# Fitting a minibinder to an endodeoxyribonuclease

This site on an endodeoxyribonuclease posed a mixed chemical problem: a helix displaying aromatic and aliphatic side chains lay beside loops bearing both positive and negative charges. A binder had to cover the nonpolar surface while leaving those charges paired or solvated.

Target sequence: MIDLHYTILGDPRTKKNHTMIAGTGRRCPTCGKPEKQWVRQGQAHDVYASAALWQLRPAPETPINVPVNVCCAFYMKTHRRVDLLNLLATIDDLLVEAGVLADDNSCIVVGHDGSRVMYDKQRPRVEIAITAQ

Starting 88-residue minibinder: QSDEELYREAKKALDEAKRLAKNKNEARRDAIARAMIKLKDIFDDFAEENGIDFDDDNESKKKKYPYAYKFFEILQEMKKIMDEFLNQ

Predicted structure:
Amino acid sequence: MIDLHYTILGDPRTKKNHTMIAGTGRRCPTCGKPEKQWVRQGQAHDVYASAALWQLRPAPETPINVPVNVCCAFYMKTHRRVDLLNLLATIDDLLVEAGVLADDNSCIVVGHDGSRVMYDKQRPRVEIAITAQ
Amino acid sequence: QSDEELYREAKKALDEAKRLAKNKNEARRDAIARAMIKLKDIFDDFAEENGIDFDDDNESKKKKYPYAYKFFEILQEMKKIMDEFLNQ
Repeated sequence: MIDLHYTILGDPRTKKNHTMIAGTGRRCPTCGKPEKQWVRQGQAHDVYASAALWQLRPAPETPINVPVNVCCAFYMKTHRRVDLLNLLATIDDLLVEAGVLADDNSCIVVGHDGSRVMYDKQRPRVEIAITAQ
Repeated sequence: QSDEELYREAKKALDEAKRLAKNKNEARRDAIARAMIKLKDIFDDFAEENGIDFDDDNESKKKKYPYAYKFFEILQEMKKIMDEFLNQ
């Protein structure tokens, strides 16, 4: 029976560029459209990800490849606006990269029931519970 | 707090991380990871407060906050240290 828990310390971040970099105003020199309209996974995200991967140890000996629910409690450092779906996508990607999940498709991640945004300035973090379905 | 003060603190943390990384010790590696997490949060707060996107090539911000860009380089060096731990 799968019942895994992880804590990722640090202020939760997304890799979505258009929500992460408000007000830069940079535009494509060819078409004039804002360049921040698509995901830009820059070096700043990579720092969060490296620390997160360290904290997602130990992974299971075999990555989970059966249906699970991935419940995430995001304890934000500030009351800034955040997109819960982008936060969840970031965690799913990290869980795959860490070898906790084999993939994040609908045959494995069947839900994120109970996931929510919370606030804790003193100890920002993500609490992750992965349970069998 | 100025970007120069933030840079000096990050430089001290990096120097300590390099010293701690000389031995394979799980507690030392955890200490380095925790230091990197704390510095990242401080860095993100400063960048947000001052409208800085370190993934952009913004010459005006680089001139106004030269030490904040050096701080960002320190974070990248700490990330390299952590990446090596992950590959062992």

The binder faced the site mainly with its second and fourth helices. All structures and binding changes here were computed, and none was measured. Each mutant was made from, and compared with, the best design so far, called the reference.

## The tryptophan patch and the binder loop

In p.Asp30Gln/p.Asp56Phe, helix 2 gave up an aspartate hydrogen-bonded to target Trp54, and the loop one salt-bridged to target Lys36. The mutant was expected to be a far weaker binder. No reliable pose emerged, so the loss could not be assigned to either substitution.

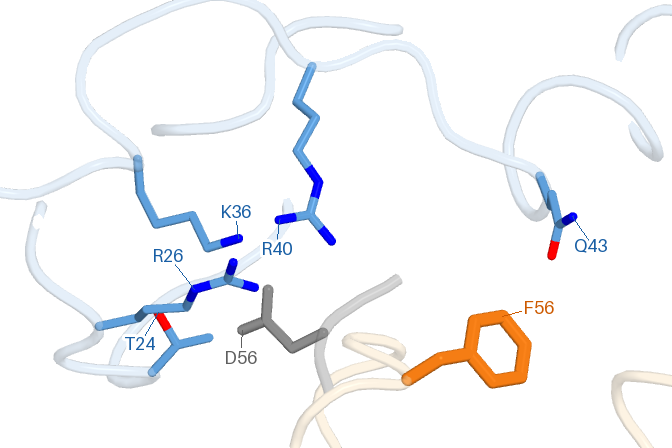
Binder p.Asp56Phe near target Lys36 and Arg40, with the old side chain gray, the new one orange and target residues blue. Each close-up shows one of several predicted models, with close polar atoms joined by dashes; some don't hold up in repeat predictions, and the text doesn't count them.

Both residues replaced in p.Arg29Glu/p.Phe85Tyr, on helices 2 and 4, had rested against target Trp54. Much weaker binding was predicted. The complex could not be modelled with confidence; a new carboxylate or hydroxyl may have suited the indole's surroundings poorly.

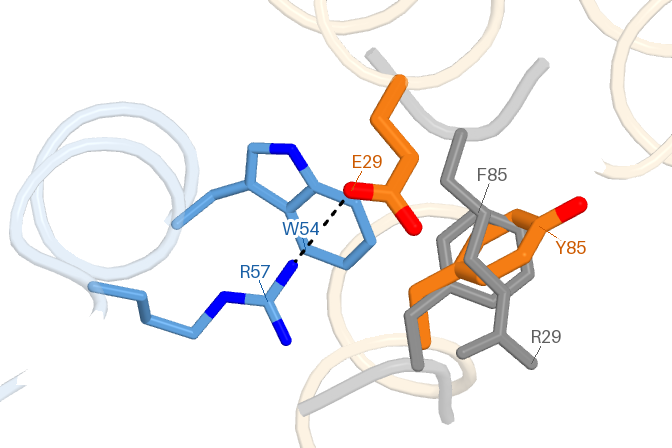
Binder p.Arg29Glu/p.Phe85Tyr with target Trp54 and Arg57.

The mutant p.Met36Leu/p.Met82Lys changed a helix 2 methionine touching target Val47, Ser50 and Ala51, and a helix 4 methionine touching target Trp54. A far weaker binder was expected. Its placement was uncertain, but burying a lysine charge against the ring was a plausible cost.

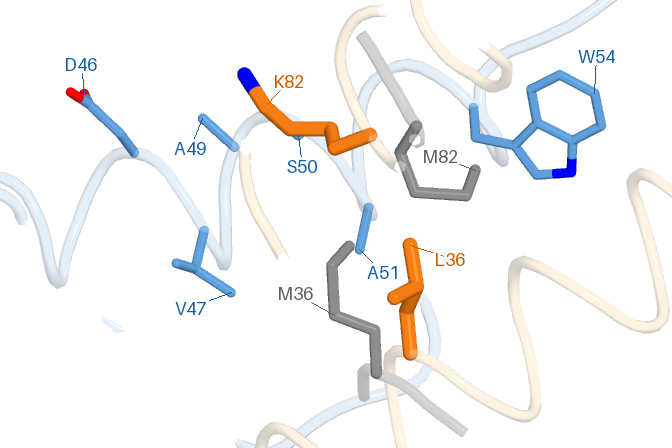
Binder p.Met36Leu/p.Met82Lys overlaid on the reference pose, with target Val47, Ser50, Ala51 and Trp54.

With p.Arg29Gly/p.Asp56Glu, the arginine against target Trp54 was removed and the loop acid paired with target Lys36 was lengthened. This mutant was expected to be a stronger binder and became the reference. Gly29 only grazed the tryptophan and Glu56 held no steady contact, while binder Asp41 gained a salt bridge to target Lys77. A small resettling may have helped, although the local contacts did not explain the gain.

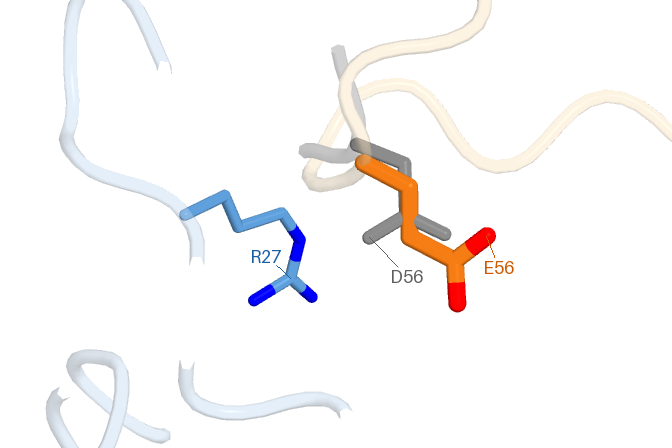
Binder p.Asp56Glu near target Arg27, with the earlier binder overlaid on the new pose.

## The target helix and its charged flanks

On helix 4, p.Phe72Gln/p.Met82Lys replaced a ring lying on target Gln43 and Ala44 and a methionine on target Ser50 and Trp54. The prediction was a much weaker binder. No dependable pose was found. Lys82 had now appeared in two large losses, which cast suspicion on it without isolating it.

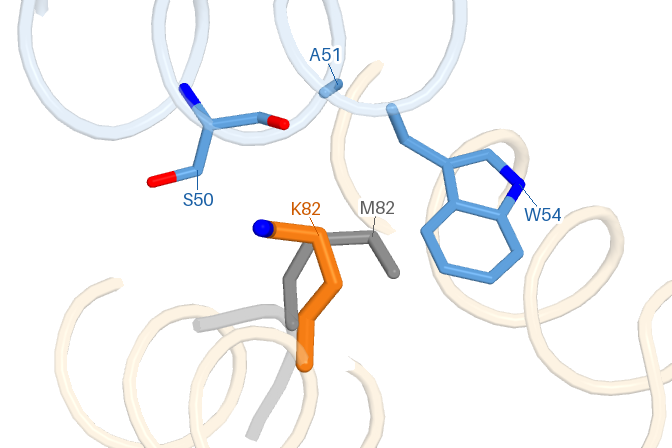
Binder p.Met82Lys overlaid on the reference pose, with target Ser50, Ala51 and Trp54.

Before p.Lys40Trp/p.Asp83Thr, the helix 2 lysine touched target Ala44 and Val47 near the like charge of Arg13, and the helix 4 aspartate hydrogen-bonded to target Ser50. The mutant was expected to bind more weakly. Trp40 reached target Arg13, Ala44, Val47 and Tyr48, but Thr83 made no lasting contact. The lost hydrogen bond or the indole's bulk may have outweighed the added packing.

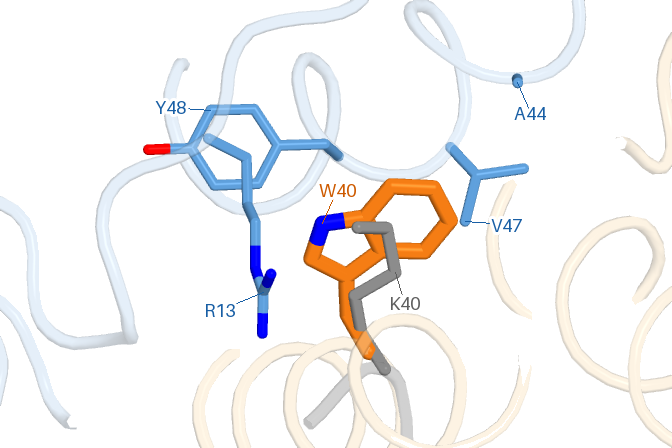
Binder p.Lys40Trp with target Arg13, Ala44, Val47 and Tyr48.

In the loop, p.Asp55Thr/p.Glu56Arg altered an aspartate skimming target Gly42 and Gln43 and an unengaged glutamate. Predicted binding was essentially unchanged. Thr55 had no steady partner and Arg56 merely brushed target Ile21, suggesting that charge mattered little here.

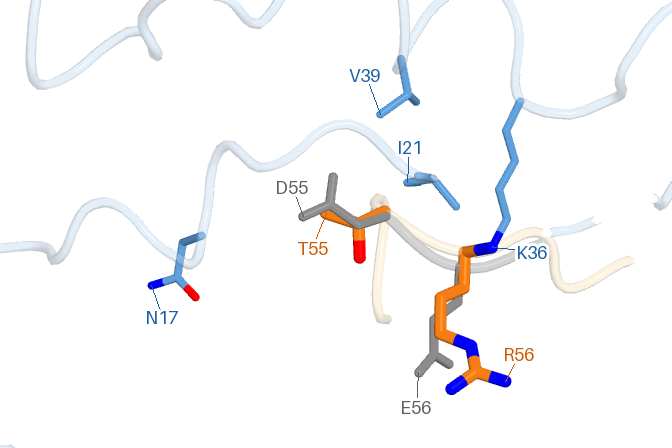
Binder p.Asp55Thr/p.Glu56Arg in overlay, with target Asn17, Ile21, Lys36 and Val39.

The pair p.Ile37Pro/p.Asp55Glu changed that same loop aspartate and a helix 2 isoleucine touching target Leu9 and Ala51. A comparable binder was expected. Pro37 kept the leucine contact, and Glu55 grazed target His18. Proline usually strains a helix, but new packing by binder Arg34 and Met36 may have compensated.

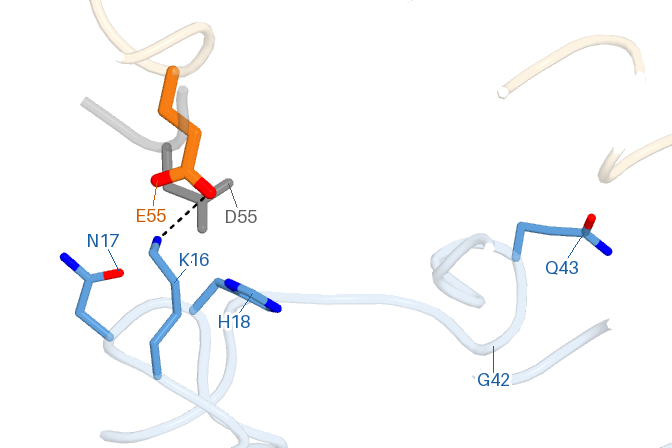
Binder p.Asp55Glu with target His18, Gly42 and Gln43.

In p.Glu26Trp/p.Asp30Lys, the helix 2 acids being replaced had formed a salt bridge to target Arg57 and a hydrogen bond to target Trp54. This was expected to be a far weaker binder. It gave no trustworthy pose. Neither new side chain could pair with arginine or accept the indole's hydrogen bond as a carboxylate can, a possible explanation.

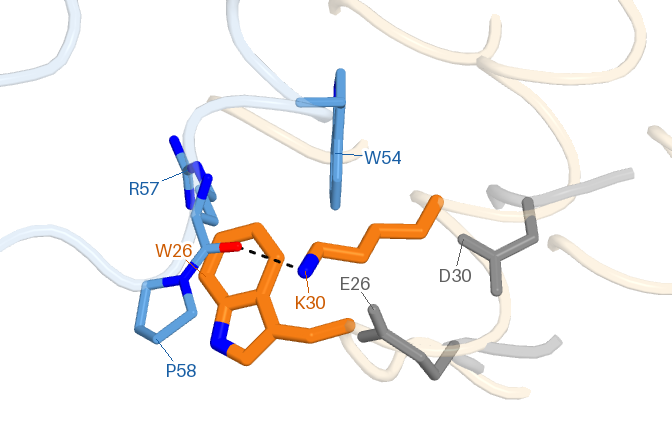
Binder p.Glu26Trp/p.Asp30Lys with target Trp54, Arg57 and Pro58.

The substitutions p.Asp45Glu/p.Phe85His affected a helix 2 salt bridge to target Lys77 and helix 4 packing on target Trp54. Weaker binding was predicted. Both contacts survived, although binder Asp41 lost its own bridge to that lysine. The longer acid may have disturbed the charge network, or histidine may have covered the indole less well.

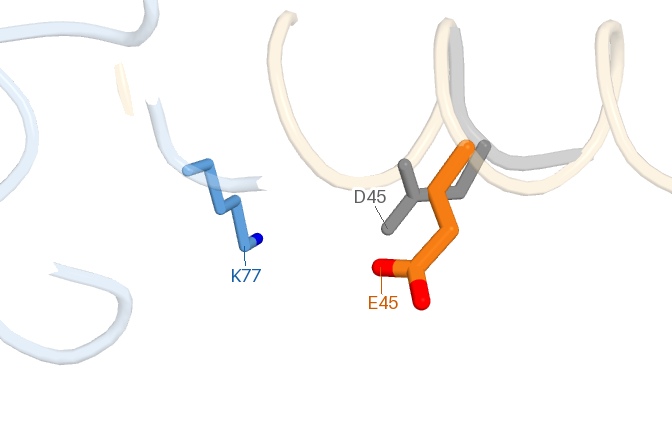
Binder p.Asp45Glu with target Lys77.

Along helix 2, p.Ala33Asn/p.Lys40Met replaced an alanine on target Trp54 and the lysine lying on target Ala44 and Val47 near Arg13. A stronger binder was expected, and both substitutions entered the reference. Asn33 packed against target Ala51, Trp54 and Gln55, hydrogen-bonding to the Ala51 backbone and to Gln55. Met40 lay on target Val47 and Tyr48. Fuller packing and relief of charge repulsion were plausible contributions, but could not be separated.

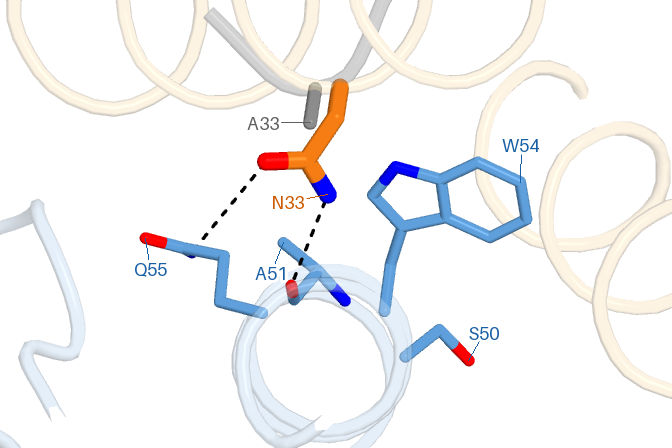
Binder p.Ala33Asn with target Ala51, Trp54 and Gln55.

## Around target Gln43 and the interface rim

On helix 4, p.Phe72Tyr/p.Gln76Tyr changed the ring on target Gln43 and Ala44 and a glutamine hydrogen-bonded to the target Gln43 backbone. Expected binding stayed about level, so the reference was kept. Both tyrosines preserved the packing, and the missing hydrogen bond appeared dispensable.

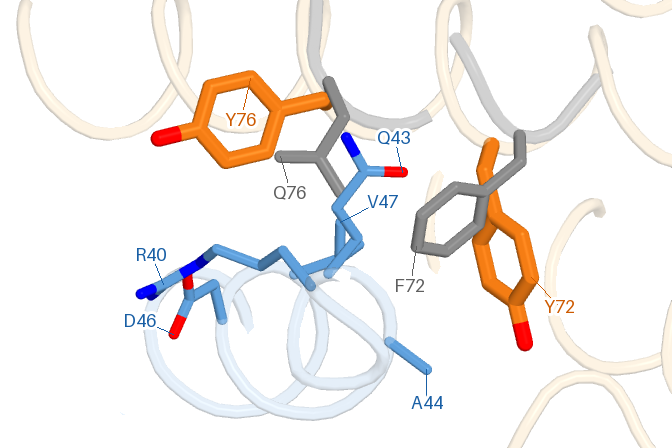
Binder p.Phe72Tyr/p.Gln76Tyr with target Gln43, Ala44 and Val47.

The mutant p.Ala31Lys/p.Gln76Leu altered the same glutamine and a helix 2 alanine with no steady target partner. It was expected to be neither a stronger nor a weaker binder. Lys31 stayed unengaged and Leu76 leaned on target Gln43, again suggesting that packing sufficed there.

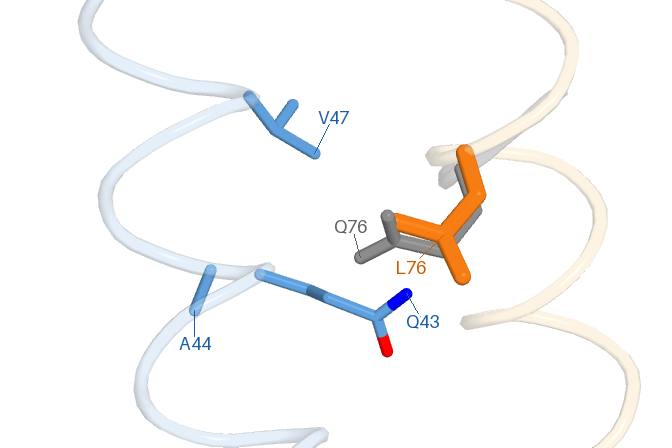
Binder p.Gln76Leu with target Gln43, Ala44 and Val47.

In p.Asn33Leu/p.Phe72Met, the asparagine had hydrogen-bonded to target Ala51 and Gln55, and the phenylalanine had covered target Gln43 and Ala44. The prediction hardly moved. Each replacement retained its packing partners, so filling space at binder position 33 may have counted as much as hydrogen bonding.

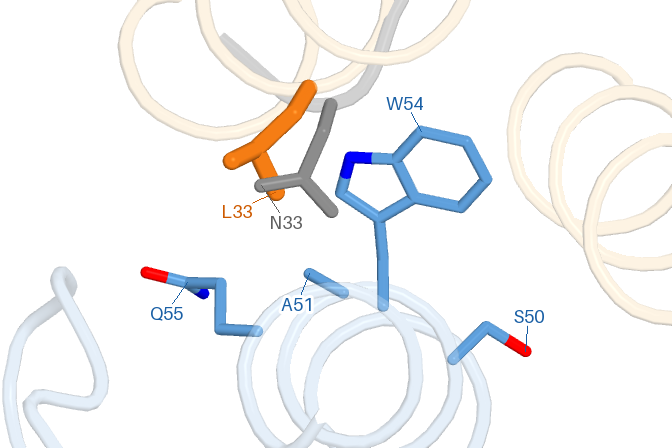
Binder p.Asn33Leu with target Ala51, Trp54 and Gln55.

The pair p.Lys62Ile/p.Phe72Met changed that phenylalanine together with a helix 3 lysine lacking stable target contact. A far weaker binder was expected. The pose shifted: Met72 moved onto target Arg40, and binder Asn33 lost its hydrogen bond to the target backbone. Because Met72 had been tolerated alongside Leu33, an indirect effect of Ile62 seemed possible, though it too had no steady contact.

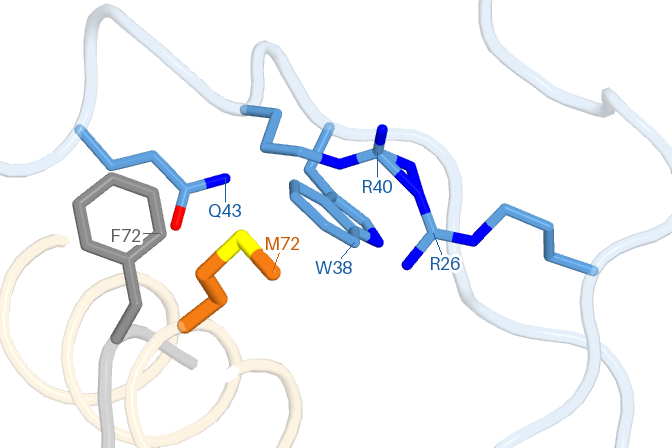
Binder p.Phe72Met in overlay, with target Trp38, Arg40 and Gln43.

In the loop, p.Phe54Val/p.Asp55Asn replaced an unengaged phenylalanine and an aspartate now skimming target Asn17 and His18. Similar binding was predicted. Val54 brushed target Arg40 and Asn55 settled against it, peripheral contacts that apparently added little.

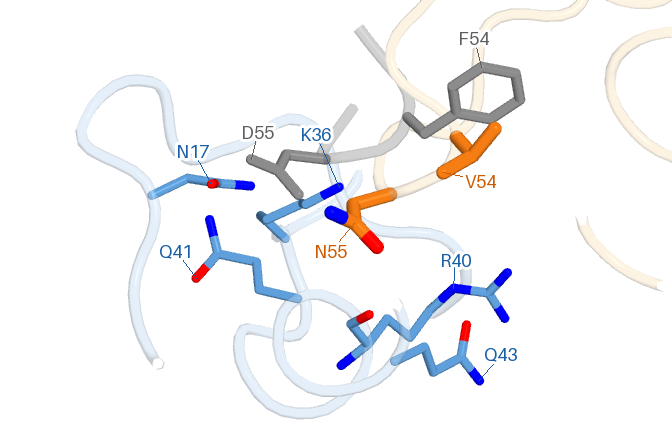
Binder p.Phe54Val/p.Asp55Asn in overlay, with target Asn17, Arg40 and Gln43.

With p.Phe54Leu/p.Lys79Gln, the same loop phenylalanine changed alongside a helix 4 lysine resting on target Asp46 and Val47. The mutant was expected to bind about as well as the reference. Leu54 grazed target Arg40 and Gln43, while Gln79 kept both of the lysine's partners, implying that reach mattered more than charge.

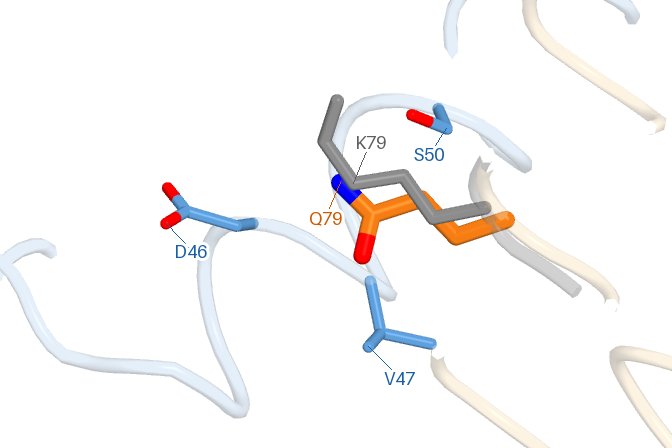
Binder p.Lys79Gln with target Asp46, Val47 and Ser50.

The substitutions p.Asp45His/p.Gln76Ser replaced an acid paired with target Lys77 and the glutamine on target Gln43. The expectation was a weaker binder. His45 found no steady partner, and Ser76 scarcely reached the target. Since the glutamine's hydrogen bond had seemed dispensable, the lost salt bridge or reduced packing was the likelier cause.

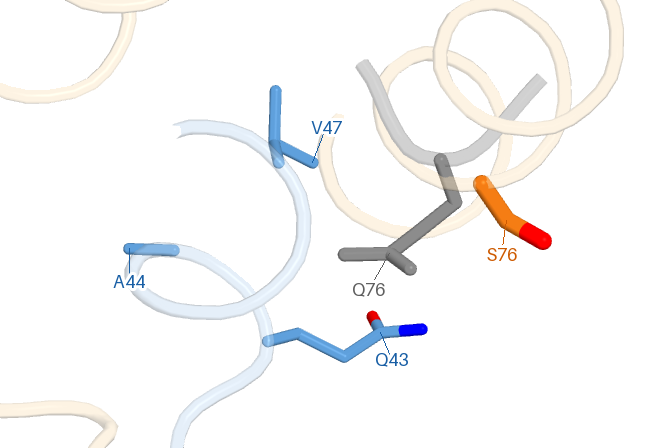
Binder p.Gln76Ser with target Gln43, Ala44 and Val47.

## The whole interface

The best design carried p.Arg29Gly/p.Ala33Asn/p.Lys40Met/p.Asp56Glu. It had a confidently modelled interface and was expected to be a far stronger binder than the starting design.

Final sequence: QSDEELYREAKKALDEAKRLAKNKNEARGDAINRAMIKLMDIFDDFAEENGIDFDEDNESKKKKYPYAYKFFEILQEMKKIMDEFLNQ

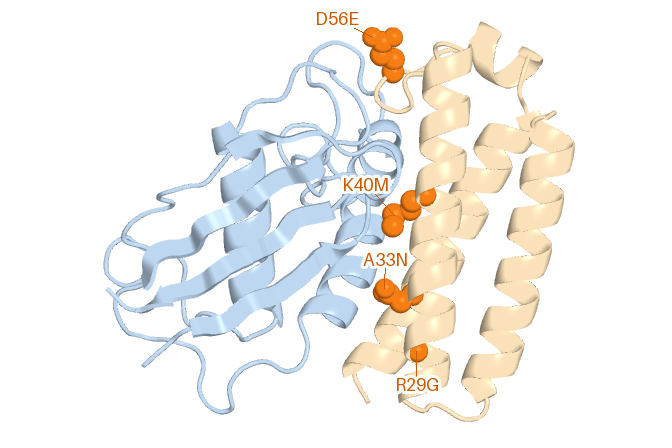
The final complex, with the target pale blue, the binder pale orange and side chains differing from the start as orange spheres.

The predictions favored surrounding target Trp54 with nonpolar binder residues Met82, Phe85 and Leu86, plus a hydrogen-bond acceptor, Asp30. Along the target helix, they favored asparagine or leucine at binder position 33, methionine at 36 and 40, and Asp83 facing target Ser50. Binder acids met the flanking positive charges: Glu26 with target Arg57, Asp44 with target Arg13, and Asp41 and Asp45 with target Lys77. Binder positions 72, 76 and 79 accepted several side chains large enough to maintain packing, and loop positions 54 and 55 were permissive.

Because substitutions came in pairs, individual preferences remained inferences. With that limit, the predictions argued against lysine at binder position 82, more polar rings at 85, removal of the acids at 26, 30, 45 or 83, and assuming that a residue outside the interface, such as binder Lys62, was free to change.